# Reading a minibinder interface on a phage connector protein

A lone methionine sits among prolines and histidines at the binding site of this target, the phage gp6-like head-tail connector protein from Pseudovibrio.

Target sequence: MSLIELEEVKQHLSISHSYDDVLLTSLIRTAETYAGRYLRCDFGVEFPDGVAEPIKTALSIHIHALYRGRSGETSTGTARLPPGYEVMMAPYRNLAG

Starting binder, a helical miniprotein of 87 residues: SPSPAARRRARRRFLRDKRAYRAGQKAIATDPEYADFYLEAVMKHYRRDLKKNKEAIGGSDEALERELEELRRERERLERERRAAQQ

A model of the two together, with the target as the first chain:
């Protein structure tokens, strides 16, 4: 069900406080939904023992980009995936996309 | 104790994951807006992946550090190439 836990994300982002836990939880759900559509898979079926670590890495980078955008960093007006996301996900796509 | 088939599966996972990390590092290293932060994230997560796939690399800390050093050296090469292209 969940691909990456809140505490795992907080460790990746070096966050030691709880002030943004609700926000981070929402961003995790957003990133997981996007990854499911990007990979065109049901993670429970395709990864019954847990997702591969590079998928978690791509999720973490994606969540970080979303978190920085919500922390007041100036937007460029471009909604783009962070560099590395697409190529790290590529080995795990079910069909050529 | 892992069977020969289990060891082969672990090796295939390791090579697939290594390919993903190398491609991710290359894409990040050529983008100056993101390189400083995201390359460290790639190295941190690769270390975790190596620990999970330790049988595929010989099971020793020395083997783990050699794989990390290989990726680090490739990152440095990519950064030098980017700087040279800006000259």
């Amino acid at each position: 069900m969940s691909l990456i836990e809140l505490e795992e994300v907080k460790q990746h982002l070096s966050i030691s406080h709880s002030y943004d836990d609700v926000l981070l939880t929402s961003l995790i759900r957003t990133a997981e939904t996007y990854a499911g559509r990007y990979l065109r898979c049901d993670f429970g079926v395709e990864f019954p023992d847990g997702v591969a670590e590079p998928i978690k890495t791509a999720l973490s980078i994606h969540i970080h980009a979303l978190y920085r955008g919500r922390s007041g960093e100036t937007s460029t007006g471009t909604a783009r995936l962070p560099p590395g996301y697409e190529v790290m996900m590529a080995p795990y796509r079910n069909l050529a996309g | 104790s892992p069977s020969p088939a289990a060891r082969r599966r672990a090796r295939r996972r390791f090579l697939r994951d290594k390919r993903a990390y190398r491609a991710g590092q290359k894409a990040i290293a050529t983008d100056p807006e993101y390189a400083d932060f995201y390359l460290e994230a790639v190295m941190k997560h690769y270390r975790r992946d190596l620990k999970k796939n330790k049988e595929a690399i010989g099971g020793s800390d020395e083997a783990l550090e050699r794989e990390l050093e290989e990726l680090r050296r490739e990152r440095e090469r990519l950064e030098r190439e980017r700087r040279a292209a800006q000259q």

All structures and outcomes here are computed predictions that have not been verified by measurement. Each round alters the best design so far and is compared with it, and changes carry forward only where stated.

## Round 1

Is the effect of p.Ala41Leu on predicted affinity positive, negative, or null?

Prediction: Null. On the binder's second helix, Ala41 has no lasting contact, whereas leucine reaches the target's His12. Hydrogen bonds from binder Tyr21 and His45 to target Thr57 and His12, respectively, disappear, perhaps cancelling the gain.

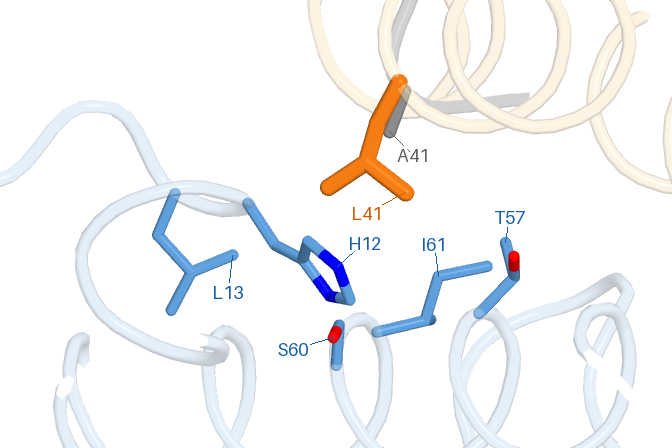
The change p.Ala41Leu, with the old side chain gray, the new one orange, and target residues including His12 and Thr57 blue. Throughout, dashed lines are the polar contacts of just the one model drawn; the description keeps to bonds found in a majority of the models.

## Round 2

In what direction, if any, would p.Arg48Gln move modelled binding?

Prediction: Downward. Arg48, on the binder's second helix, grazes target Glu8, Gln11 and Glu53, while glutamine finds no regular partner. A long, positive side chain probably suits the two acidic neighbours better.

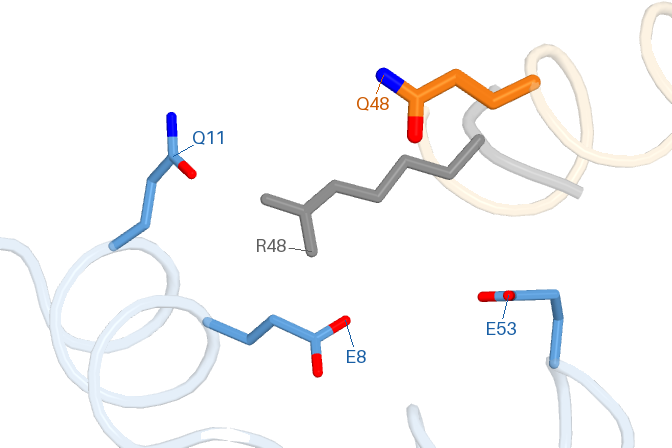
The change p.Arg48Gln beside target Glu8, Gln11 and Glu53.

## Round 3

Suppose p.Ala23Tyr were introduced into the binder. What would happen to its binding?

Prediction: It would probably weaken. At this first-helix position, both alanine and tyrosine rest against target Val87. The ring gains no further partner, suggesting that a small side chain is enough.

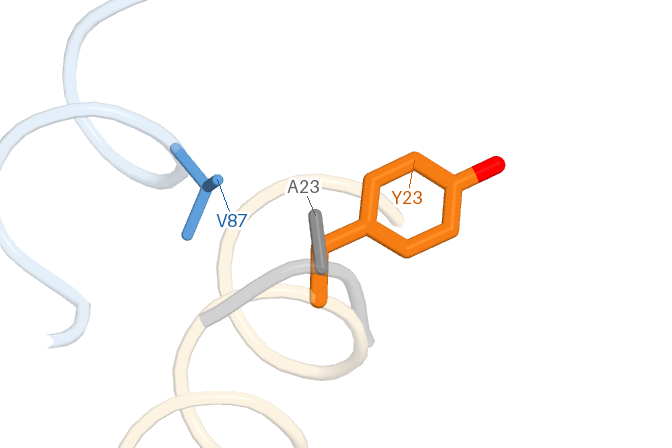
The change p.Ala23Tyr beside target Val87.

## Round 4

Is the computed effect of p.Ile28Leu on affinity positive, negative, or null?

Prediction: Null. Ile28, on the binder's first helix, lies against target Gly84, while its isomer leucine only brushes Gly84 and Ile61. New packing elsewhere, including binder Ala27 against target Pro83, may compensate.

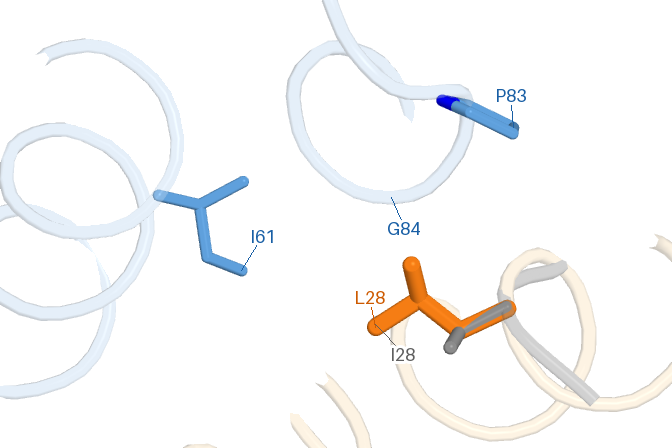
The change p.Ile28Leu with target Ile61, Pro83 and Gly84.

## Round 5

Which way, if any, would p.Tyr21Arg shift predicted binding?

Prediction: Sharply downward. From the binder's first helix, Tyr21 covers target Pro54, Thr57 and Met88 and hydrogen-bonds to Thr57. With arginine, the binder cannot be placed reliably, plausibly because this largely nonpolar patch accommodates a charge poorly.

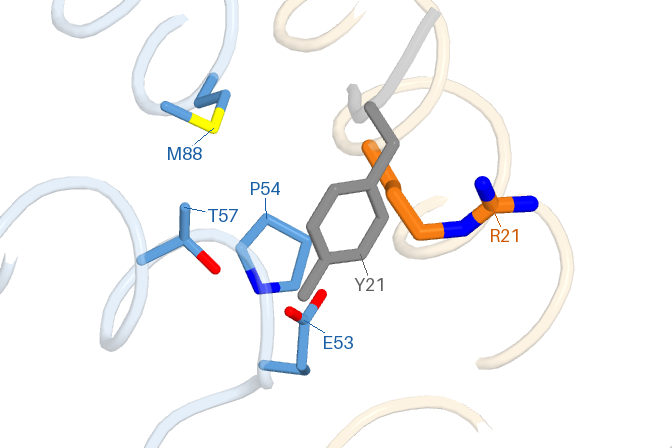
The change p.Tyr21Arg with target Pro54, Thr57 and Met88.

## Round 6

Suppose p.Ala41Leu and p.His45Met were introduced together. What would happen to binding?

Prediction: Probably little change at all. Binder Leu41 again meets target His12. One helical turn along, methionine preserves histidine's packing against target His12 and Thr57 but gives up its hydrogen bonds to them, so those bonds appear dispensable in this combination.

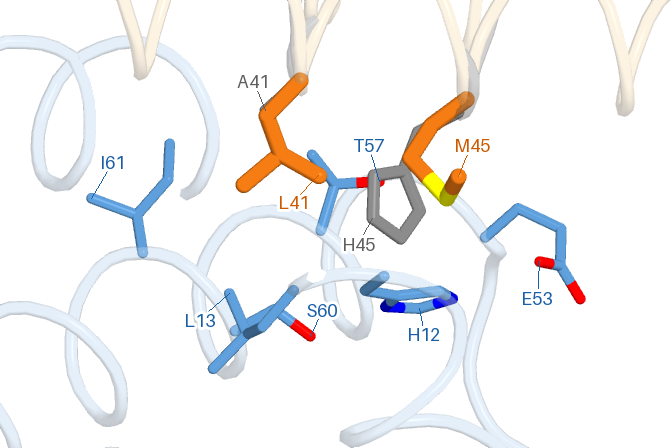
The changes p.Ala41Leu and p.His45Met near target His12, Thr57 and Ser60.

## Round 7

Is the joint effect of p.Ala20Trp and p.Phe37Gln on predicted affinity positive, negative, or null?

Prediction: Strongly negative. Binder Ala20 nestles against target Pro54 and Met88, and binder Phe37 against target His64. The variant has no dependable bound arrangement. Tryptophan may crowd the first helix's contact, or glutamine may sacrifice aromatic packing on the second.

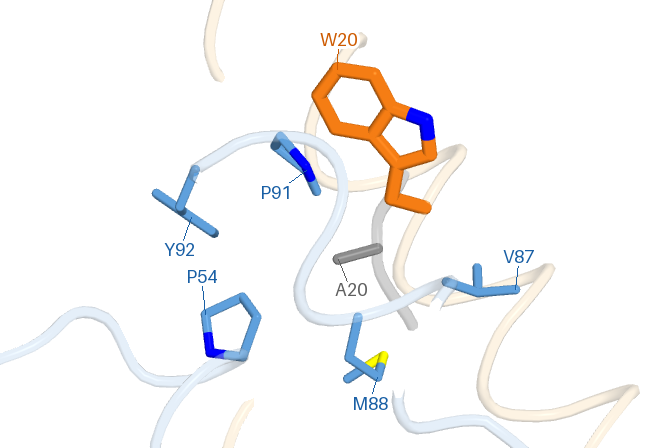
The change p.Ala20Trp among target Pro54, Met88, Pro91 and Tyr92.

## Round 8

In what direction, if any, would p.Gly24Thr move computed binding?

Prediction: Steeply downward. Gly24, on the binder's first helix, skims target Gly84, Val87 and Met88. Threonine leaves the binding mode uncertain, probably because a branched side chain cannot fit where the chains approach so closely.

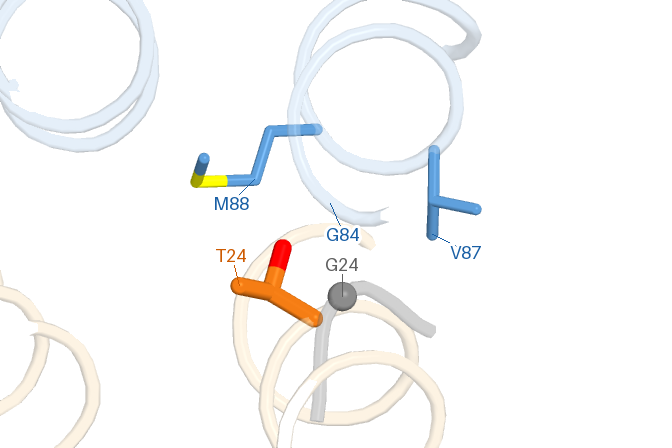
The change p.Gly24Thr facing target Gly84, Val87 and Met88.

## Round 9

Suppose the binder received p.Tyr21Phe and p.His45Met. How would its binding respond?

Prediction: It would likely improve, and both changes carry forward. Lacking the hydroxyl, binder Phe21 loses the hydrogen bond to target Thr57, still touches Pro54 and Thr57, and exchanges Met88 for Glu53. Binder Met45 forgoes histidine's hydrogen bonds and lies against target Lys56 as well as His12 and Thr57. Binder Arg48 also gains a salt bridge to target Glu53. Nonpolar packing seems to suit this patch, though neither change is tested alone.

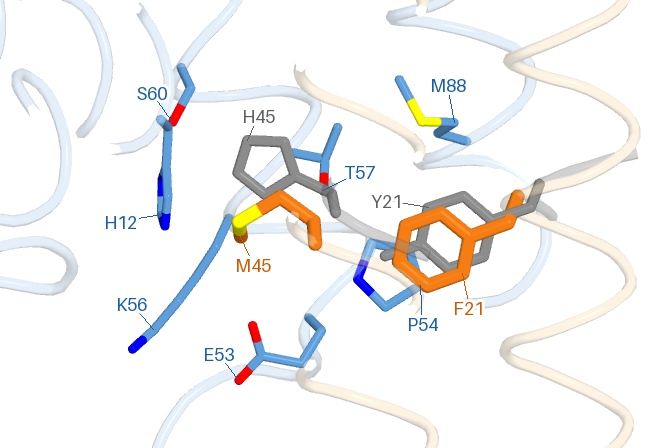
The changes p.Tyr21Phe and p.His45Met with target His12, Glu53, Pro54, Lys56 and Thr57.

## Round 10

Is the combined effect of p.Asp17Val, p.Glu33Tyr and p.Lys52Asn on modelled affinity positive, negative, or null?

Prediction: Negative, by a wide margin. Beforehand, binder Asp17 hydrogen-bonds to target Tyr92, binder Lys52 forms a salt bridge with target Glu53, and the binder's loop residue Glu33 has no stable partner. Afterward, no trustworthy complex emerges. Removing two polar links is a possible cause.

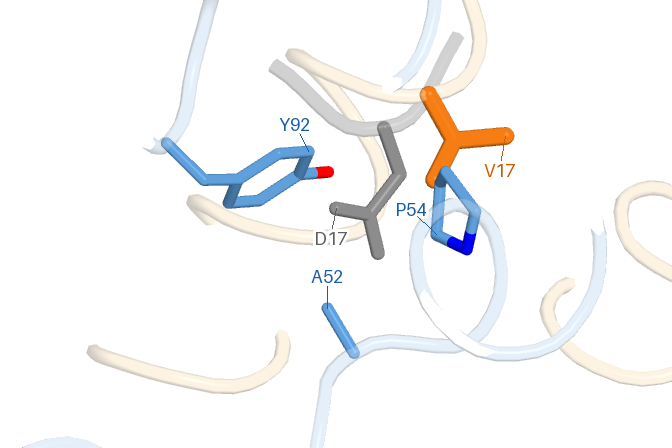
The change p.Asp17Val, overlaid on the earlier design's pose, with target Ala52, Pro54 and Tyr92.

## Round 11

In what direction, if any, would p.Leu71Phe move predicted binding?

Prediction: Upward, so Phe71 joins the best design so far. This position is on the binder's third helix, and neither side chain consistently touches the target. The contacts do not explain the gain, although an effect on the binder's own fold is conceivable.

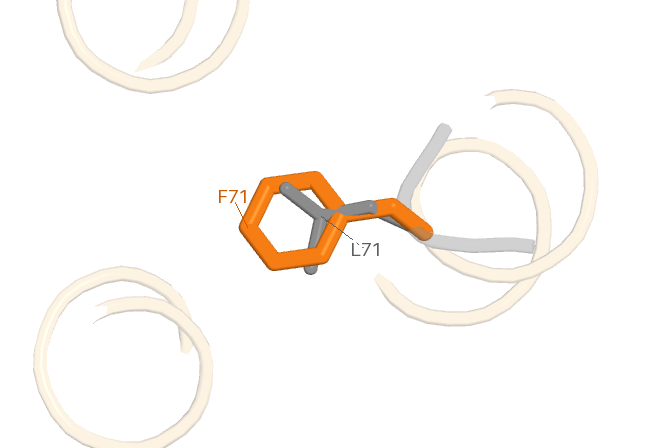
The change p.Leu71Phe, with no target residue near enough to draw.

## Round 12

Suppose p.Asp17Tyr, p.Ile28Tyr and p.Asp31Tyr were made at once. What would happen to binding?

Prediction: It would probably weaken greatly. Binder Asp17 meets target Pro54 and Tyr92, while binder Ile28 and the loop residue Asp31 sit by target Pro83. The variant's placement is unreliable. Three bulky rings may overfill this face, but the blame cannot be divided.

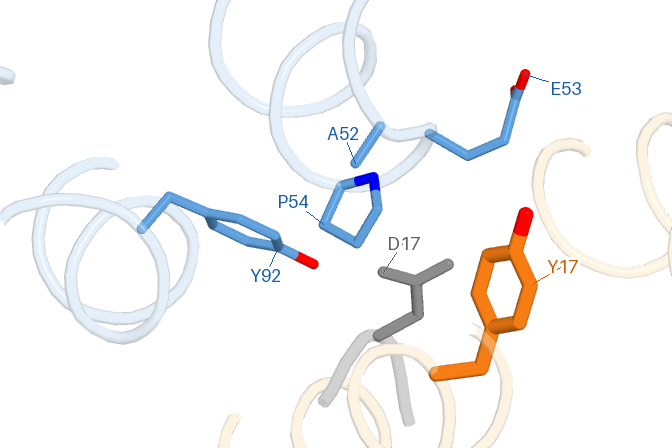
The change p.Asp17Tyr, overlaid on the earlier design's pose, with target Glu53, Pro54 and Tyr92.

## Round 13

Is the effect of p.Tyr38Ser on expected affinity positive, negative, or null?

Prediction: Heavily negative. Tyr38, on the binder's second helix, presses against target Ile61 and His64, hydrogen-bonding to His64 and the Ile61 backbone. Serine maintains none of this, and the binder shifts position. It is probably too small and polar to replace the ring.

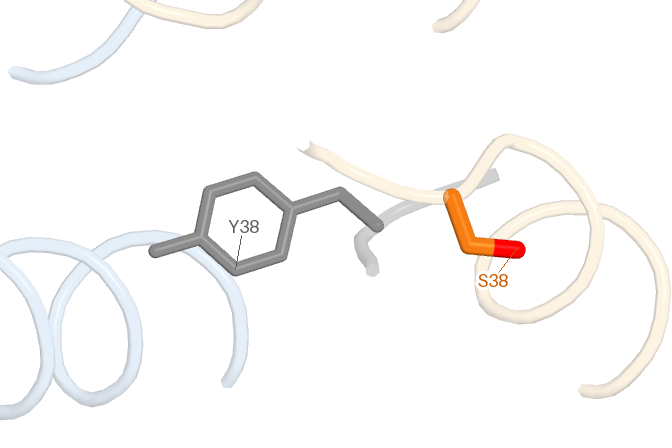
The change p.Tyr38Ser, with the old binder overlaid on the new pose and no target residue close enough to show.

## Round 14

Which way, if any, would p.Tyr38Ile, p.Ala41Leu and p.Lys51Glu together move modelled binding?

Prediction: Upward, and all three second-helix changes are kept. Binder Ile38 retains packing against target Ile61 and His64 without tyrosine's hydrogen bonds, which, alongside round 13, suggests that nonpolar bulk is what matters there. Binder Leu41 settles against target His12, which alanine only grazes, and binder Phe21 gains target Met88. Neither residue at binder position 51 engages the target. No single change can claim the improvement, and p.Ala41Leu alone is neutral in round 1.

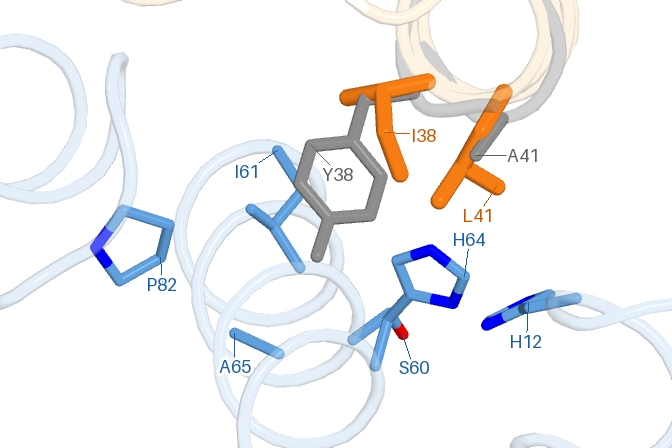
The changes p.Tyr38Ile and p.Ala41Leu with target His12, Ile61 and His64.

## Round 15

Suppose p.Arg16Phe were introduced. What would become of binding?

Prediction: It would likely fall a long way. Arg16, on the binder's first helix, lies along target Pro91 and Tyr92, whereas phenylalanine holds no contact. Arginine's flexible reach seems to offer something a rigid ring cannot.

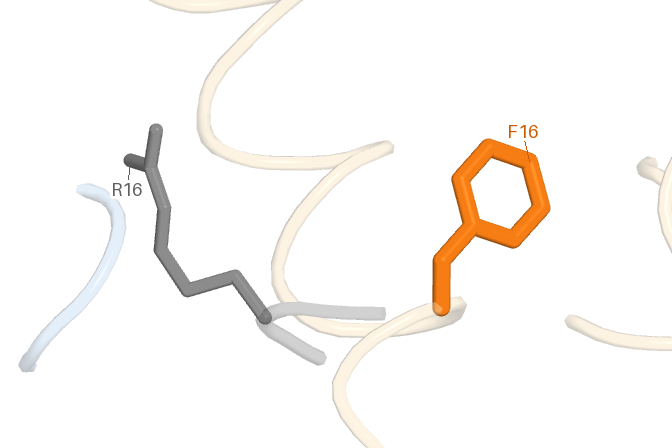
The change p.Arg16Phe, with the old binder overlaid on the new pose and no target residue within drawing range.

## Round 16

Is the effect of p.Ala20Leu with p.Met45Tyr on computed affinity positive, negative, or null?

Prediction: Negative. At binder position 20, leucine trades target Met88 for Tyr92. Binder Tyr45 keeps methionine's packing and adds hydrogen bonds to target Glu8, His12 and Ser60. However, binder Arg16 loses target Pro91 and binder Ile28 loses target Gly84, so the added bulk may disturb how the first helix sits.

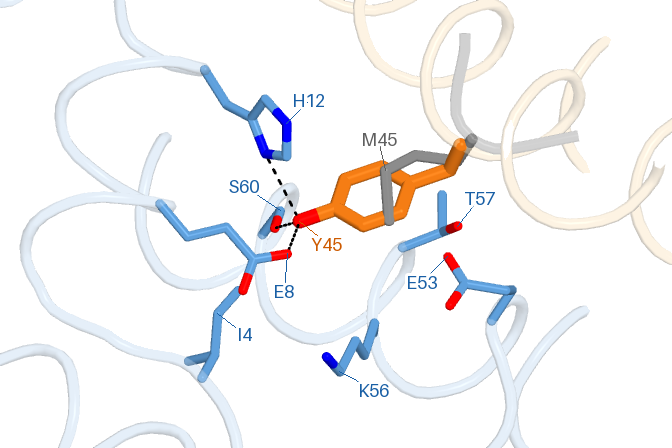
The change p.Met45Tyr among target Glu8, His12, Lys56, Thr57 and Ser60.

## Round 17

In what direction, if any, would p.Ala27Phe plus p.Met45His move predicted binding?

Prediction: Downward. On the binder's first helix, Phe27 covers target Pro83, Gly84 and Val87, which alanine scarcely reaches. Binder His45 adds hydrogen bonds to target Glu53, Thr57 and Ser60, while binder Lys52 loses its packing against Glu53. These mostly richer contacts do not explain the decline, though burying a polar group can cost more than its bonds repay.

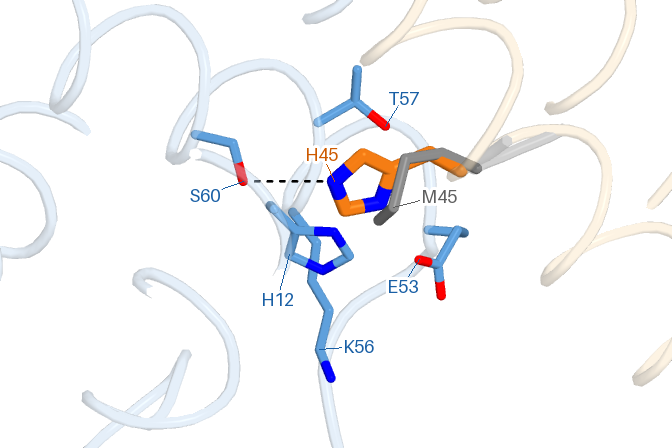
The change p.Met45His among target His12, Glu53, Thr57 and Ser60.

## Round 18

Suppose the binder carried p.Asp17Tyr, p.Asp31Leu and p.Arg48Thr. What would happen to its binding?

Prediction: It would probably be much weaker. Binder Tyr17 touches target Ala52, Pro54 and Tyr92 but lacks aspartate's hydrogen bond to Tyr92. Binder Leu31 preserves the contact with target Pro83. Binder Thr48 forfeits arginine's salt bridges to target Glu8 and Glu53 and its hydrogen bond to His12. The lost polar links are plausible causes, though none is isolated.

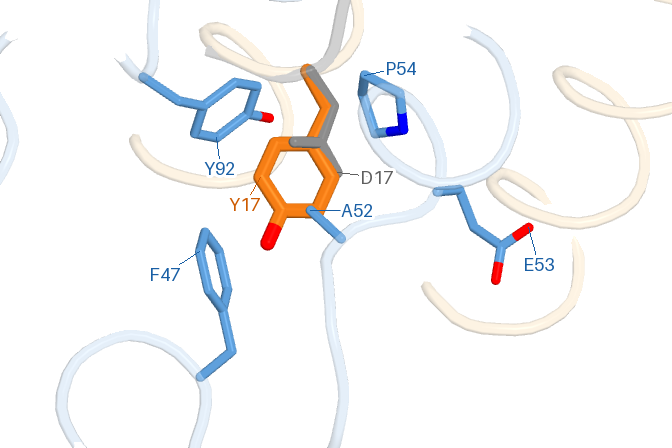
The change p.Asp17Tyr near target Ala52, Pro54 and Tyr92.

## Round 19

Is the effect of p.Phe21Thr on predicted affinity positive, negative, or null?

Prediction: Strongly negative. Binder Phe21 spans target Glu53, Pro54 and Met88, but threonine only just reaches Pro54. Binder Arg48 also loses its salt bridge to target Glu53. Together with round 5, this suggests that the patch prefers an aromatic ring.

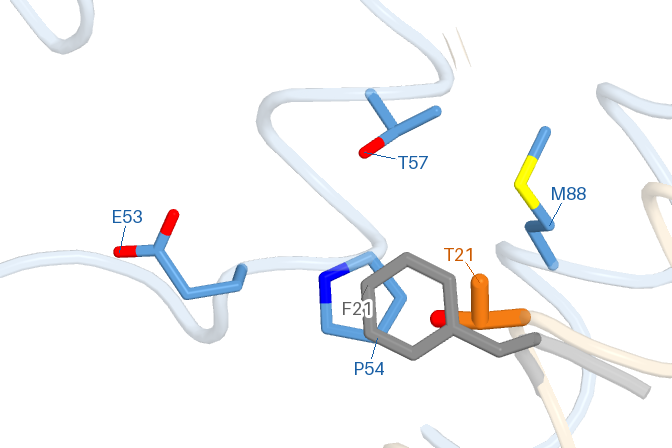
The change p.Phe21Thr with target Glu53, Pro54, Thr57 and Met88.

## What this target wants from a binder

The best design overall comes from round 14 and is predicted to bind far better than the start. It carries p.Tyr21Phe, p.Tyr38Ile, p.Ala41Leu, p.His45Met, p.Lys51Glu and p.Leu71Phe, and its interface is modelled with confidence.

Final sequence: SPSPAARRRARRRFLRDKRAFRAGQKAIATDPEYADFILELVMKMYRRDLEKNKEAIGGSDEALERELEEFRRERERLERERRAAQQ

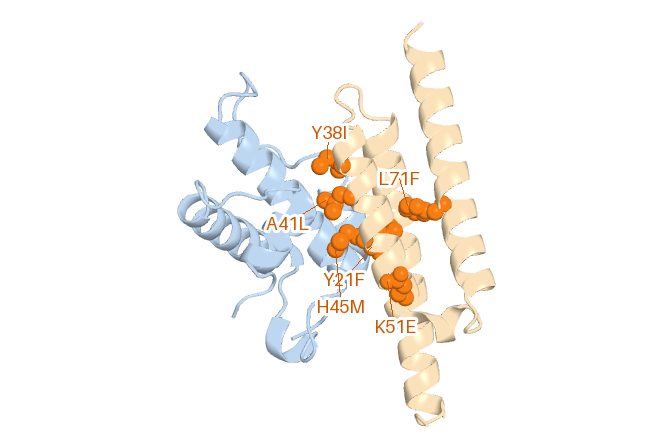
The whole final complex, with the target pale blue, the binder pale orange, and side chains that differ from the start as orange spheres.

The predictions favor a nonpolar centre on the binder: an aromatic ring at 21 against target Pro54 and Met88, a sizeable hydrophobic residue at 38 against target Ile61 and His64, and, in combination with these, leucine at 41 and methionine at 45 by target His12. Around that centre they favor binder Arg16 and Asp17 by target Tyr92, and positive side chains at 48 and 52 facing the target's glutamates.

They disfavor shrinking binder positions 21 or 38, putting a charge at 21, or stripping the polar rim, and the variants that replace Met45 to gain hydrogen bonds also fare worse. Along the binder's first helix, they favor keeping alanine at 20 and 23 and glycine at 24, and avoiding bulk where that helix passes target Val87 and Met88.